# An antibody Fv against an Amycolatopsis anti-sigma factor antagonist

Target sequence: MTGVPLLGPDPDEPLAGPREDLVVSVRAIEGAQVLTVEGTVDIRTAARLSEAVTEVMARRPARVVIDLTAVDFLASAGLHVLLVAQHAAGEHTLLRVVATGPSLRSLSLTALDEVLAVYPTLSDATGS

Starting Fv: VH: EVQLQESGTELVKPGASVKISCKASGYTYTYSTIHWVKQRPEQGLEWIGYIQEVDDDIKYNEKFKVKATLTADQSSSTAYMQLNSLTSEDSAVYFCKRVITDGKPRIYWGQGTTLTVSS VL: DIELTQSPSSLSASLGGKVTITCKASQDIDDYIGWYQHKPGKGPRLLIHYASFLQPGIPSRFRGSGSGRDYSFSISNLEGGDIATYYCLQYHDGRTFGGGTKLEIK

Folding the sequences together gives this model.
């Protein structure tokens, strides 16, 4: 058994739970598959988002909503996941994104608000 | 239907300032981003910057950071660009563009404001 | 600021032909580049985003490619409706248009 873990944070730092930089949860709301994303989306965490999106898209649902309203930071790696998701959705899945504040600013800075279907609220995105 | 109406033709003297407007009608959403673009026949298009209507997040092209000031009045659905210390280099057509994020991407362009700086 | 050098500044081509336009950035822009069609009296129309992704409703005879600093855009099977000025636009940091390419079809 390799019982010696890698050295963790500085002793003066509060302990953080493992892998709490990003939380992705999936549930059905009003006929849509809704992915709620919380925390930081960057090069360290984007793979987790990509896996969740890929799993949902593989079911070929009629509608997918990615809710980014609880995302504090959305870096280029996360934007790339959204672009790939848009193209994976094709003609059979309607992809919608909910973004405000930091996530909306990231979309506007990179012109993805001109490409993705962006909604101001989850309720708007889950409607018809 | 969403329509954007810009200021018309503006004739101004060197050294003055001008405030160009871009008024939207036909929508009530607060989630729009307004971009400004400068067009000169031999220099093509130059992006000036944007302002997000809701929270006044503003990004400027560094070339225009001193020249231009972007503002918006959400209650009248009007965005403004003020150009300061005008010179002949500022003579151009100025377009506003609105990106509305209330579902499918909806992108609207104003008709252009022709600015002539001449003594 | 990121500069885009777009070439050529003008093109003349035949119906049914193919044209290619290039755009070189002053630094790596990580595929954050779009291709726009601009006709007089209309706003610019986005054709291709993120270097190679075709916008919905745009025919596959429009194509984009490239990476890093070097990007290309082509139109195959040219039609009269393709007469326009075409621009690349980077959106990696701020936004910068290329100088434009005027396309004429004879």
């Amino acid at each position: 058994m390799t019982g010696v873990p890698l050295l963790g944070p500085d002793p003066d730092e509060p302990l953080a739970g493992p892998r709490e930089d990003l939380v992705v949860s999936v549930r059905a709301i009003e006929g849509a598959q809704v992915l709620t994303v919380e925390g930081t989306v960057d090069i360290r965490t984007a793979a987790r988002l990509s896996e969740a999106v890929t799993e949902v898209m593989a079911r070929r649902p009629a509608r997918v909503v990615i809710d980014l309203t609880a995302v504090d930071f959305l870096a280029s790696a996360g934007l790339h996941v959204l672009l790939v998701a848009q193209h994976a959705a094709g003609e059979h899945t309607l992809l919608r994104v909910v973004a405000t504040g930091p996530s909306l600013r990231s979309l506007s800075l990179t012109a993805l608000d001109e490409v993705l279907a962006v909604y101001p609220t989850l309720s708007d995105a889950t409607g018809s | 239907e969403v329509q954007l109406q810009e200021s018309g033709t503006e004739l101004v003297k060197p050294g003055a300032s001008v405030k160009i407007s871009c008024k939207a009608s036909g929508y009530t959403y607060t989630y729009s981003t307004i971009h400004w673009v400068k067009q000169r026949p031999e220099q093509g298009l130059e992006w000036i910057g944007y302002i997000q209507e809701v929270d006044d997040d503003i990004k400027y092209n560094e070339k225009f950071k001193v020249k231009a000031t972007l503002t918006a009045d959400q209650s009248s659905s009007t965005a403004y660009m003020q150009l300061n210390s005008l010179t002949s280099e500022d003579s151009a057509v100025y377009f506003c563009k609105r990106v509305i994020t209330d579902g499918k991407p909806r992108i609207y362009w104003g008709q252009g404001t022709t600015l002539t700086v001449s003594s | 600021d990121i500069e885009l050098t777009q070439s050529p500044s003008s093109l003349s081509a035949s119906l049914g032909g193919k044209v290619t336009i290039t755009c070189k950035a002053s630094q790596d822009i990580d595929d954050y580049i779009g291709w726009y069609q601009h006709k007089p009296g209309k706003g610019p129309r986005l054709l291709i985003h993120y270097a190679s992704f075709l916008q919905p409703g745009i025919p596959s005879r429009f194509r984009g490619s490239g990476s890093g600093r070097d990007y290309s855009f082509s139109i195959s099977n040219l039609e009269g409706g393709d007469i326009a000025t075409y621009y690349c636009l980077q959106y990696h940091d701020g936004r910068t248009f290329g100088g434009g390419t005027k396309l004429e079809i004879k």

The Fv sits over the target's helical stretch from R105 to V115, reaching the helix around H80 on one side and the V118 loop on the other. Numbering runs sequentially along each chain rather than following an antibody scheme. The structures are models, and the binding effects are predicted from them, not measured.

## CDR-L3 and the heavy-chain loops

The first change is light-chain R95Y. The arginine hydrogen-bonds to the backbone of target S108, rests on A111 and pairs with E114. Should the binder carry R95Y, its predicted affinity falls. Tyrosine keeps the backbone bond and meets target L109, but the salt bridge and A111 contact go, suggesting that arginine's reach and charge suit this spot better.

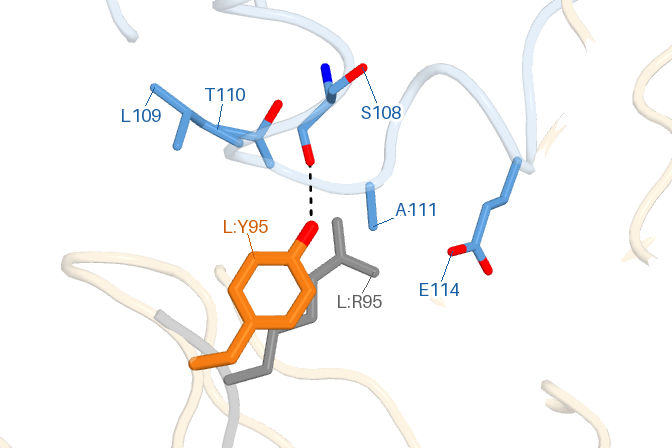
Light-chain R95Y near target S108, L109, A111 and E114, with the old side chain gray, the new one orange and target residues blue. These views use one predicted model apiece and draw its polar contacts as dashes; the discussion ignores those that don't recur across predictions.

Heavy-chain Q52T+G103I alters a glutamine bonded to target S108 and a glycine bonded backbone to backbone with target V118. Here the takeaway is that modelled binding deteriorates sharply. The variant finds no reliable docking position, so contacts cannot tell us which change is responsible.

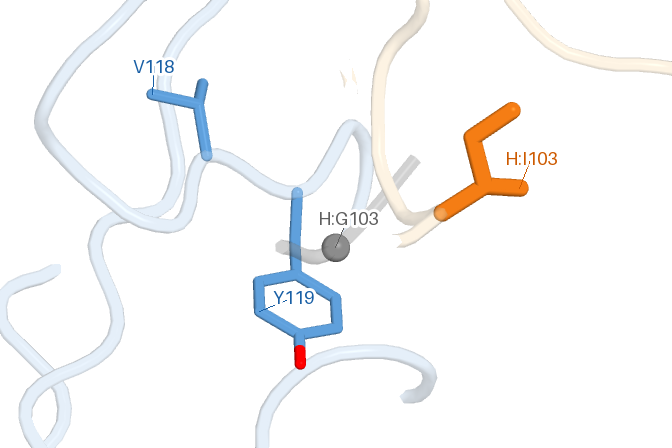
Heavy-chain G103I by target V118 and Y119, with the variant superimposed on the baseline's pose.

Heavy-chain D102W replaces a CDR-H3 aspartate that only grazes target V118, Y119 and P120. If you make this change, predicted binding goes up. Tryptophan lies against target Y119, P120 and D124, and its backbone bonds to V118. The broad ring probably covers surface that aspartate leaves bare. This becomes the baseline.

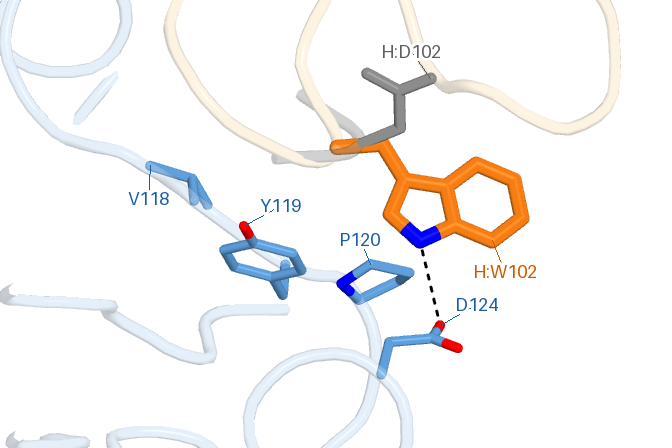
Heavy-chain D102W with target V118, Y119, P120 and D124.

## The target's helical face

Heavy-chain V99T + light-chain H49Q changes a valine resting on target D113 and E114 and a framework histidine against target V115. The variant is a worse predicted binder than the baseline. Glutamine still meets V115, but threonine loses E114, and heavy-chain W102 loses its backbone bond. Either change could be the cause.

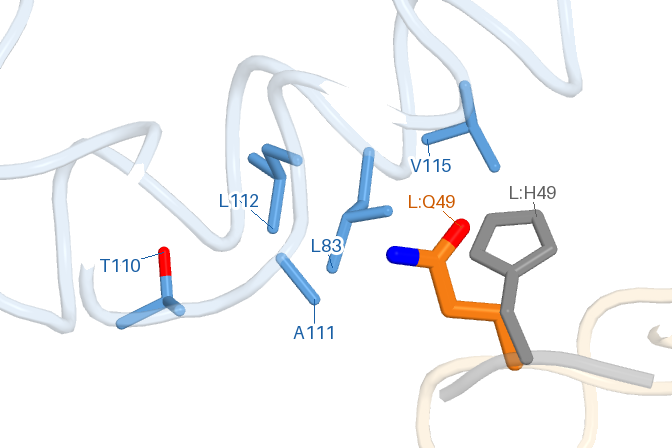
Light-chain H49Q among target L83, T110, A111, L112 and V115.

In heavy-chain D57E + light-chain Y50F, the aspartate starts out paired with target R105, while the tyrosine bonds to target H80 and leans on H80 and L83. From what the model says, the pair likely has little effect on binding. Glutamate keeps the salt bridge and phenylalanine keeps only L83, so the H80 bond looks dispensable, unless the changes offset each other. The baseline stays.

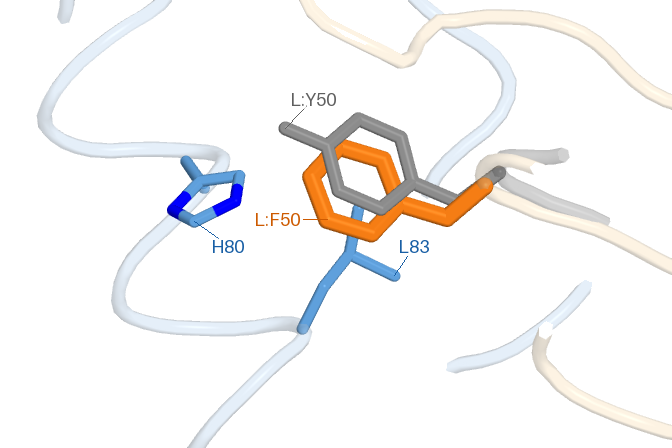
Light-chain Y50F beside target H80 and L83.

Heavy-chain D55E + light-chain Y91S involves an aspartate now just brushing target G101 and L104, and a tyrosine lying on target T110 and A111. Predicted binding improves. The longer glutamate reaches the G101 backbone, serine bonds to the T110 backbone, and light-chain Y32 gains a bond to target S76. Better polar pairing is a plausible reason, though the credit cannot be divided. Both changes join the baseline.

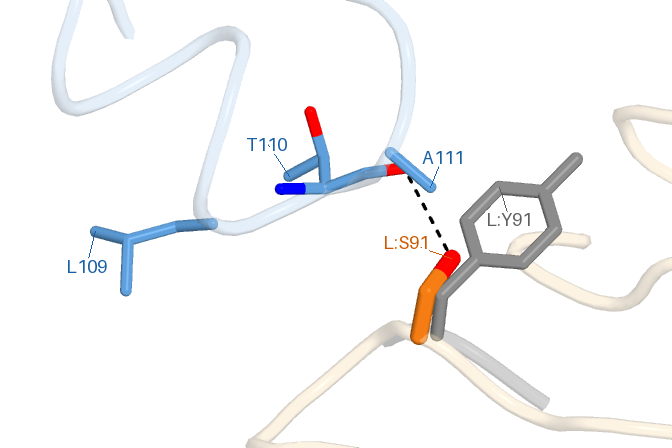
Light-chain Y91S with target L109, T110 and A111.

## CDR-H3 and its neighbours

Heavy-chain T101P + light-chain R95Y changes a threonine touching target V118 and the arginine, now bonded to the backbones of target S108 and L109 and resting on A111. With this pair, expected affinity falls steeply. Proline keeps V118 and tyrosine bonds to the S108 and A111 backbones, but heavy-chain W102 loses its backbone bond and heavy-chain P105 leaves target E114 and V115. Proline may distort CDR-H3, adding to the cost R95Y shows alone.

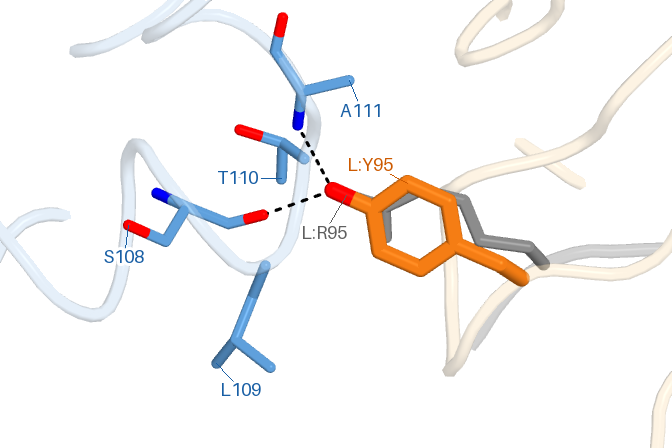
Light-chain R95Y against target S108, L109, T110 and A111.

Heavy-chain K97N+G103A replaces a lysine paired with target E114 and a glycine now skimming target L116 to Y119. The prediction is that binding deteriorates badly. Asparagine hardly reaches E114, and although the alanine backbone bonds to target Y119, heavy-chain W102 loses its bond to V118. The missing charge may matter, as may glycine's conformational freedom, since both variants replacing it fare poorly. Neither effect is isolated.

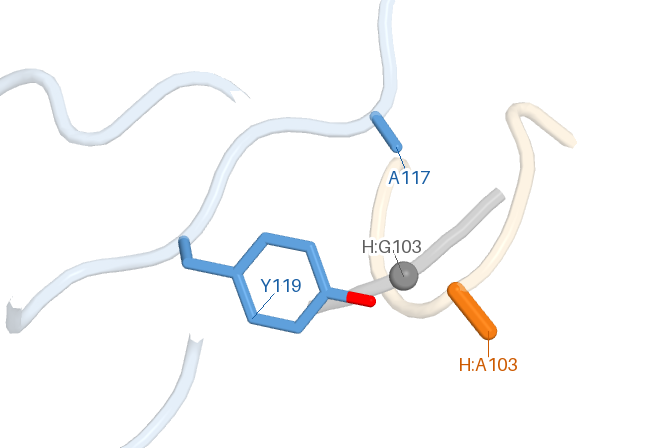
Heavy-chain G103A next to target A117 and Y119.

## Around target S108 to T110

Heavy-chain Y50L replaces a CDR-H2 ring lying on target S108 and L109. If you make it, computed binding stays about where it was. Leucine scarcely touches either residue, while heavy-chain Q52 regains its S108 bond and light-chain Y32 loses its S76 bond. The ring seems inessential, but the baseline keeps it.

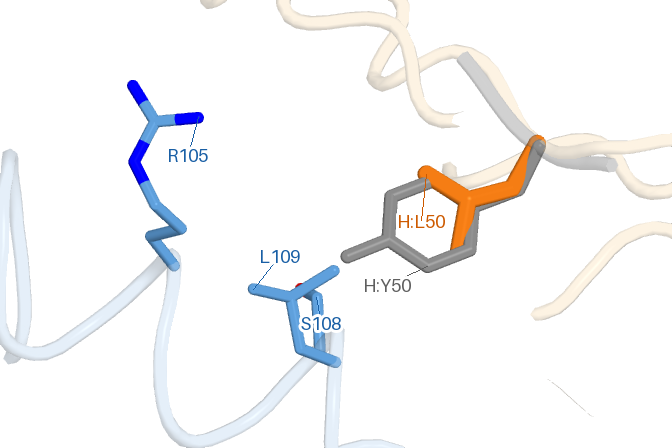
Heavy-chain Y50L near target R105, S108 and L109.

Light-chain S91G removes the side chain of the serine that sits against target T110 and bonds to its backbone. This variant is a worse binder than the baseline in the model. Glycine makes only glancing contact, and the bond from light-chain Y32 to target S76 also disappears. Serine apparently offers more than small size, probably through its hydroxyl.

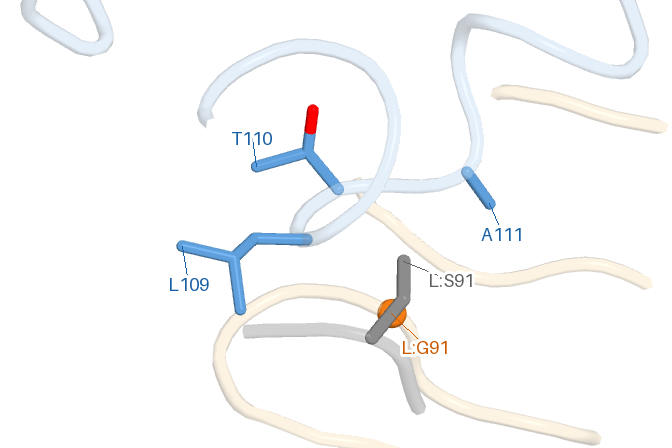
Light-chain S91G with target L109, T110 and A111.

## The heavy chain between target R96 and P120

Heavy-chain K104E+P105V changes a lysine that grazes target A117 and a proline resting on target E114, V115 and L116. According to the model, this likely enhances binding. Glutamate forms a salt bridge with target R96 and a hydrogen bond to Y119, valine keeps proline's partners, and heavy-chain V54 and T101 settle against target L104. Putting an acid near the arginine is the obvious explanation, though valine may contribute. The pair enters the baseline.

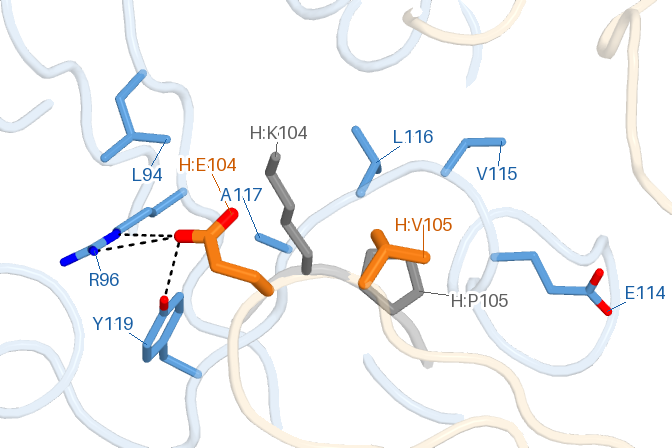
Heavy-chain K104E+P105V with target R96, E114, V115, L116 and Y119.

Heavy-chain W102E+E104G replaces the tryptophan, now covering target L104, V118, Y119 and P120, and the glutamate bonded to R96 and Y119. Modelled binding worsens. Heavy-chain E102 touches target P120 and bonds backbone to backbone with V118, while glycine gives up both of the old glutamate's bonds. The new backbone bond seems poor compensation for the lost ring and salt bridge.

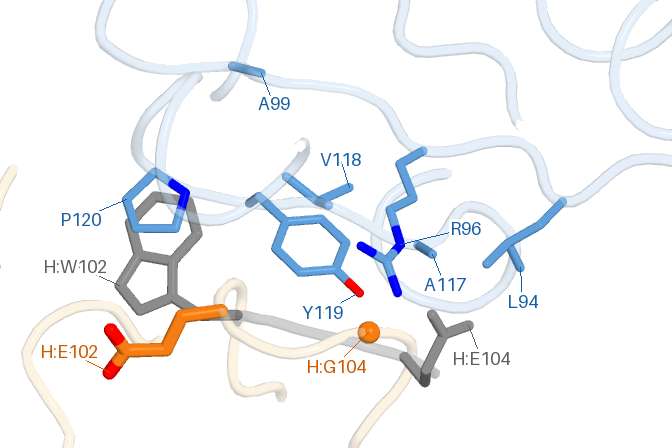
Heavy-chain W102E+E104G near target R96, V118, Y119 and P120.

Heavy-chain Y50T+E104M changes the tyrosine on target S108 and that same glutamate. Should the binder carry both, its expected affinity drops. Threonine makes no lasting contact, and methionine only brushes target A117 and Y119. Since heavy-chain Y50L is tolerated, I suspect the lost bonds to target R96 and Y119, though threonine is untested alone.

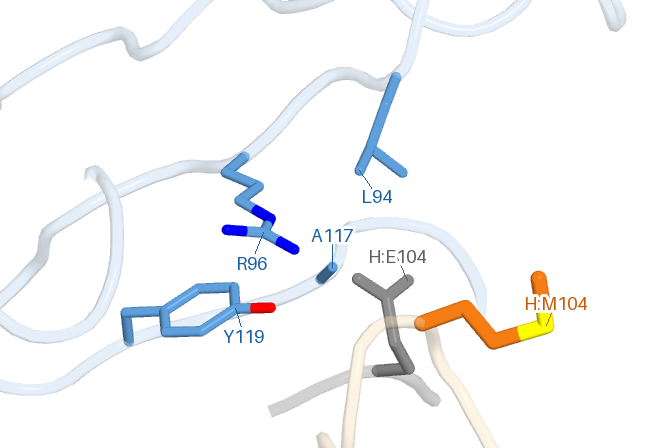
Heavy-chain E104M by target L94, R96, A117 and Y119.

Heavy-chain Y50W+V54Q alters the tyrosine again, along with the valine on target L104. The takeaway is a decline in predicted binding. Tryptophan covers target S108 and L109, but glutamine finds no stable partner, and heavy-chain T101 and W102 also leave L104. A polar side chain may unsettle this nonpolar cluster, or the larger ring may shift the pose.

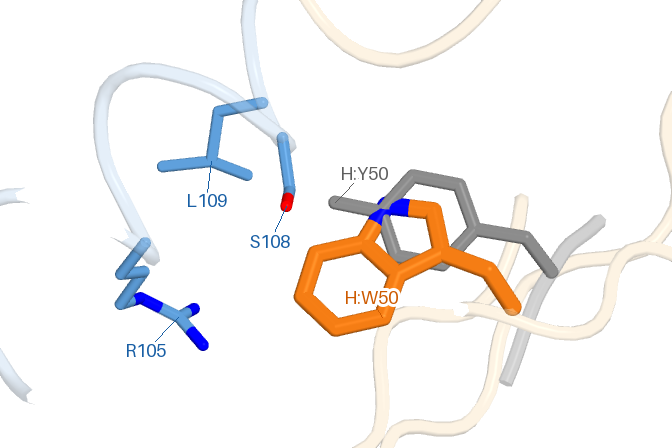
Heavy-chain Y50W beside target R105, S108 and L109.

Heavy-chain W102D+E104G again removes the ring spanning target L104 and V118 to P120, and the acid bonded to R96 and Y119. Make these changes and computed binding goes down a long way. Both new residues barely reach the target, and light-chain Y36 loses its bond to target E114. The drop exceeds that of W102E+E104G, perhaps because the shorter aspartate keeps even less contact.

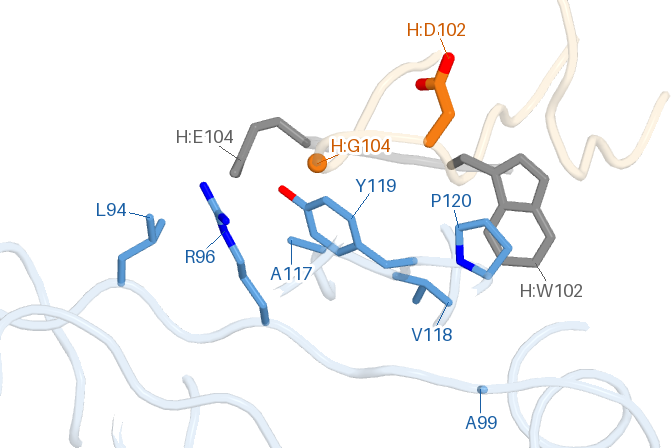
Heavy-chain W102D+E104G near target R96, V118, Y119 and P120.

Heavy-chain H35N+T101G changes a CDR-H1 histidine at the fringe of target E114 and the threonine on target L104. The variant is a far worse predicted binder than the baseline. Asparagine holds no consistent contact, glycine only skims target V118, and heavy-chain W102 leaves L104. With new contacts appearing elsewhere, this hardly explains so large a loss, though CDR-H3 may have lost support.

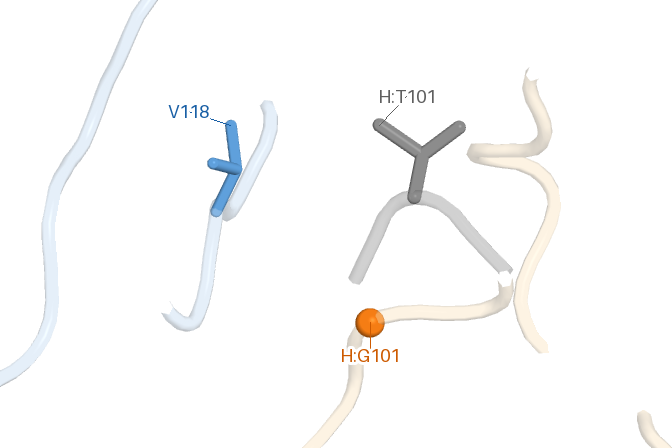
Heavy-chain T101G by target V118, with the baseline superimposed on the variant's pose.

## What the target wants

The best design carries heavy-chain D55E+D102W+K104E+P105V and light-chain Y91S. It is predicted to bind far better than the starting Fv, with a confidently modelled interface.

Final Fv: VH: EVQLQESGTELVKPGASVKISCKASGYTYTYSTIHWVKQRPEQGLEWIGYIQEVEDDIKYNEKFKVKATLTADQSSSTAYMQLNSLTSEDSAVYFCKRVITWGEVRIYWGQGTTLTVSS VL: DIELTQSPSSLSASLGGKVTITCKASQDIDDYIGWYQHKPGKGPRLLIHYASFLQPGIPSRFRGSGSGRDYSFSISNLEGGDIATYYCLQSHDGRTFGGGTKLEIK

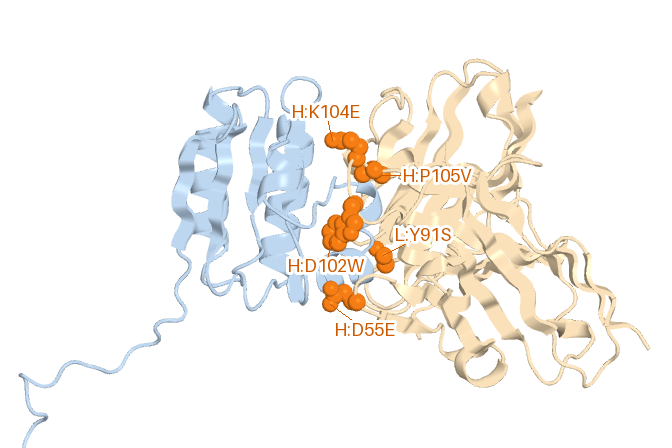
The final complex, with the target pale blue, the binder pale orange and side chains that differ from the start as orange spheres.

The predictions favor a large aromatic at heavy-chain 102 over target V118 to P120, an acid at heavy-chain 104 facing target R96, and glycine between them. They favor keeping heavy-chain K97 and light-chain Y36 on target E114, heavy-chain V54 and T101 on target L104, and acids at heavy-chain 55 and 57 near target R105. Light-chain R95 and S91 supply hydrogen bonds to the target backbone from S108 to T110.

Position 50 looks more forgiving, accepting leucine in the heavy chain and, alongside heavy-chain D57E, phenylalanine in the light chain. The modelling argues against tyrosine at light-chain 95 and glycine at light-chain 91. It also discourages proline or glycine at heavy-chain 101, side chains at heavy-chain 103, and removing the charges facing target R96 and E114, although those lessons come from paired changes and are less certain.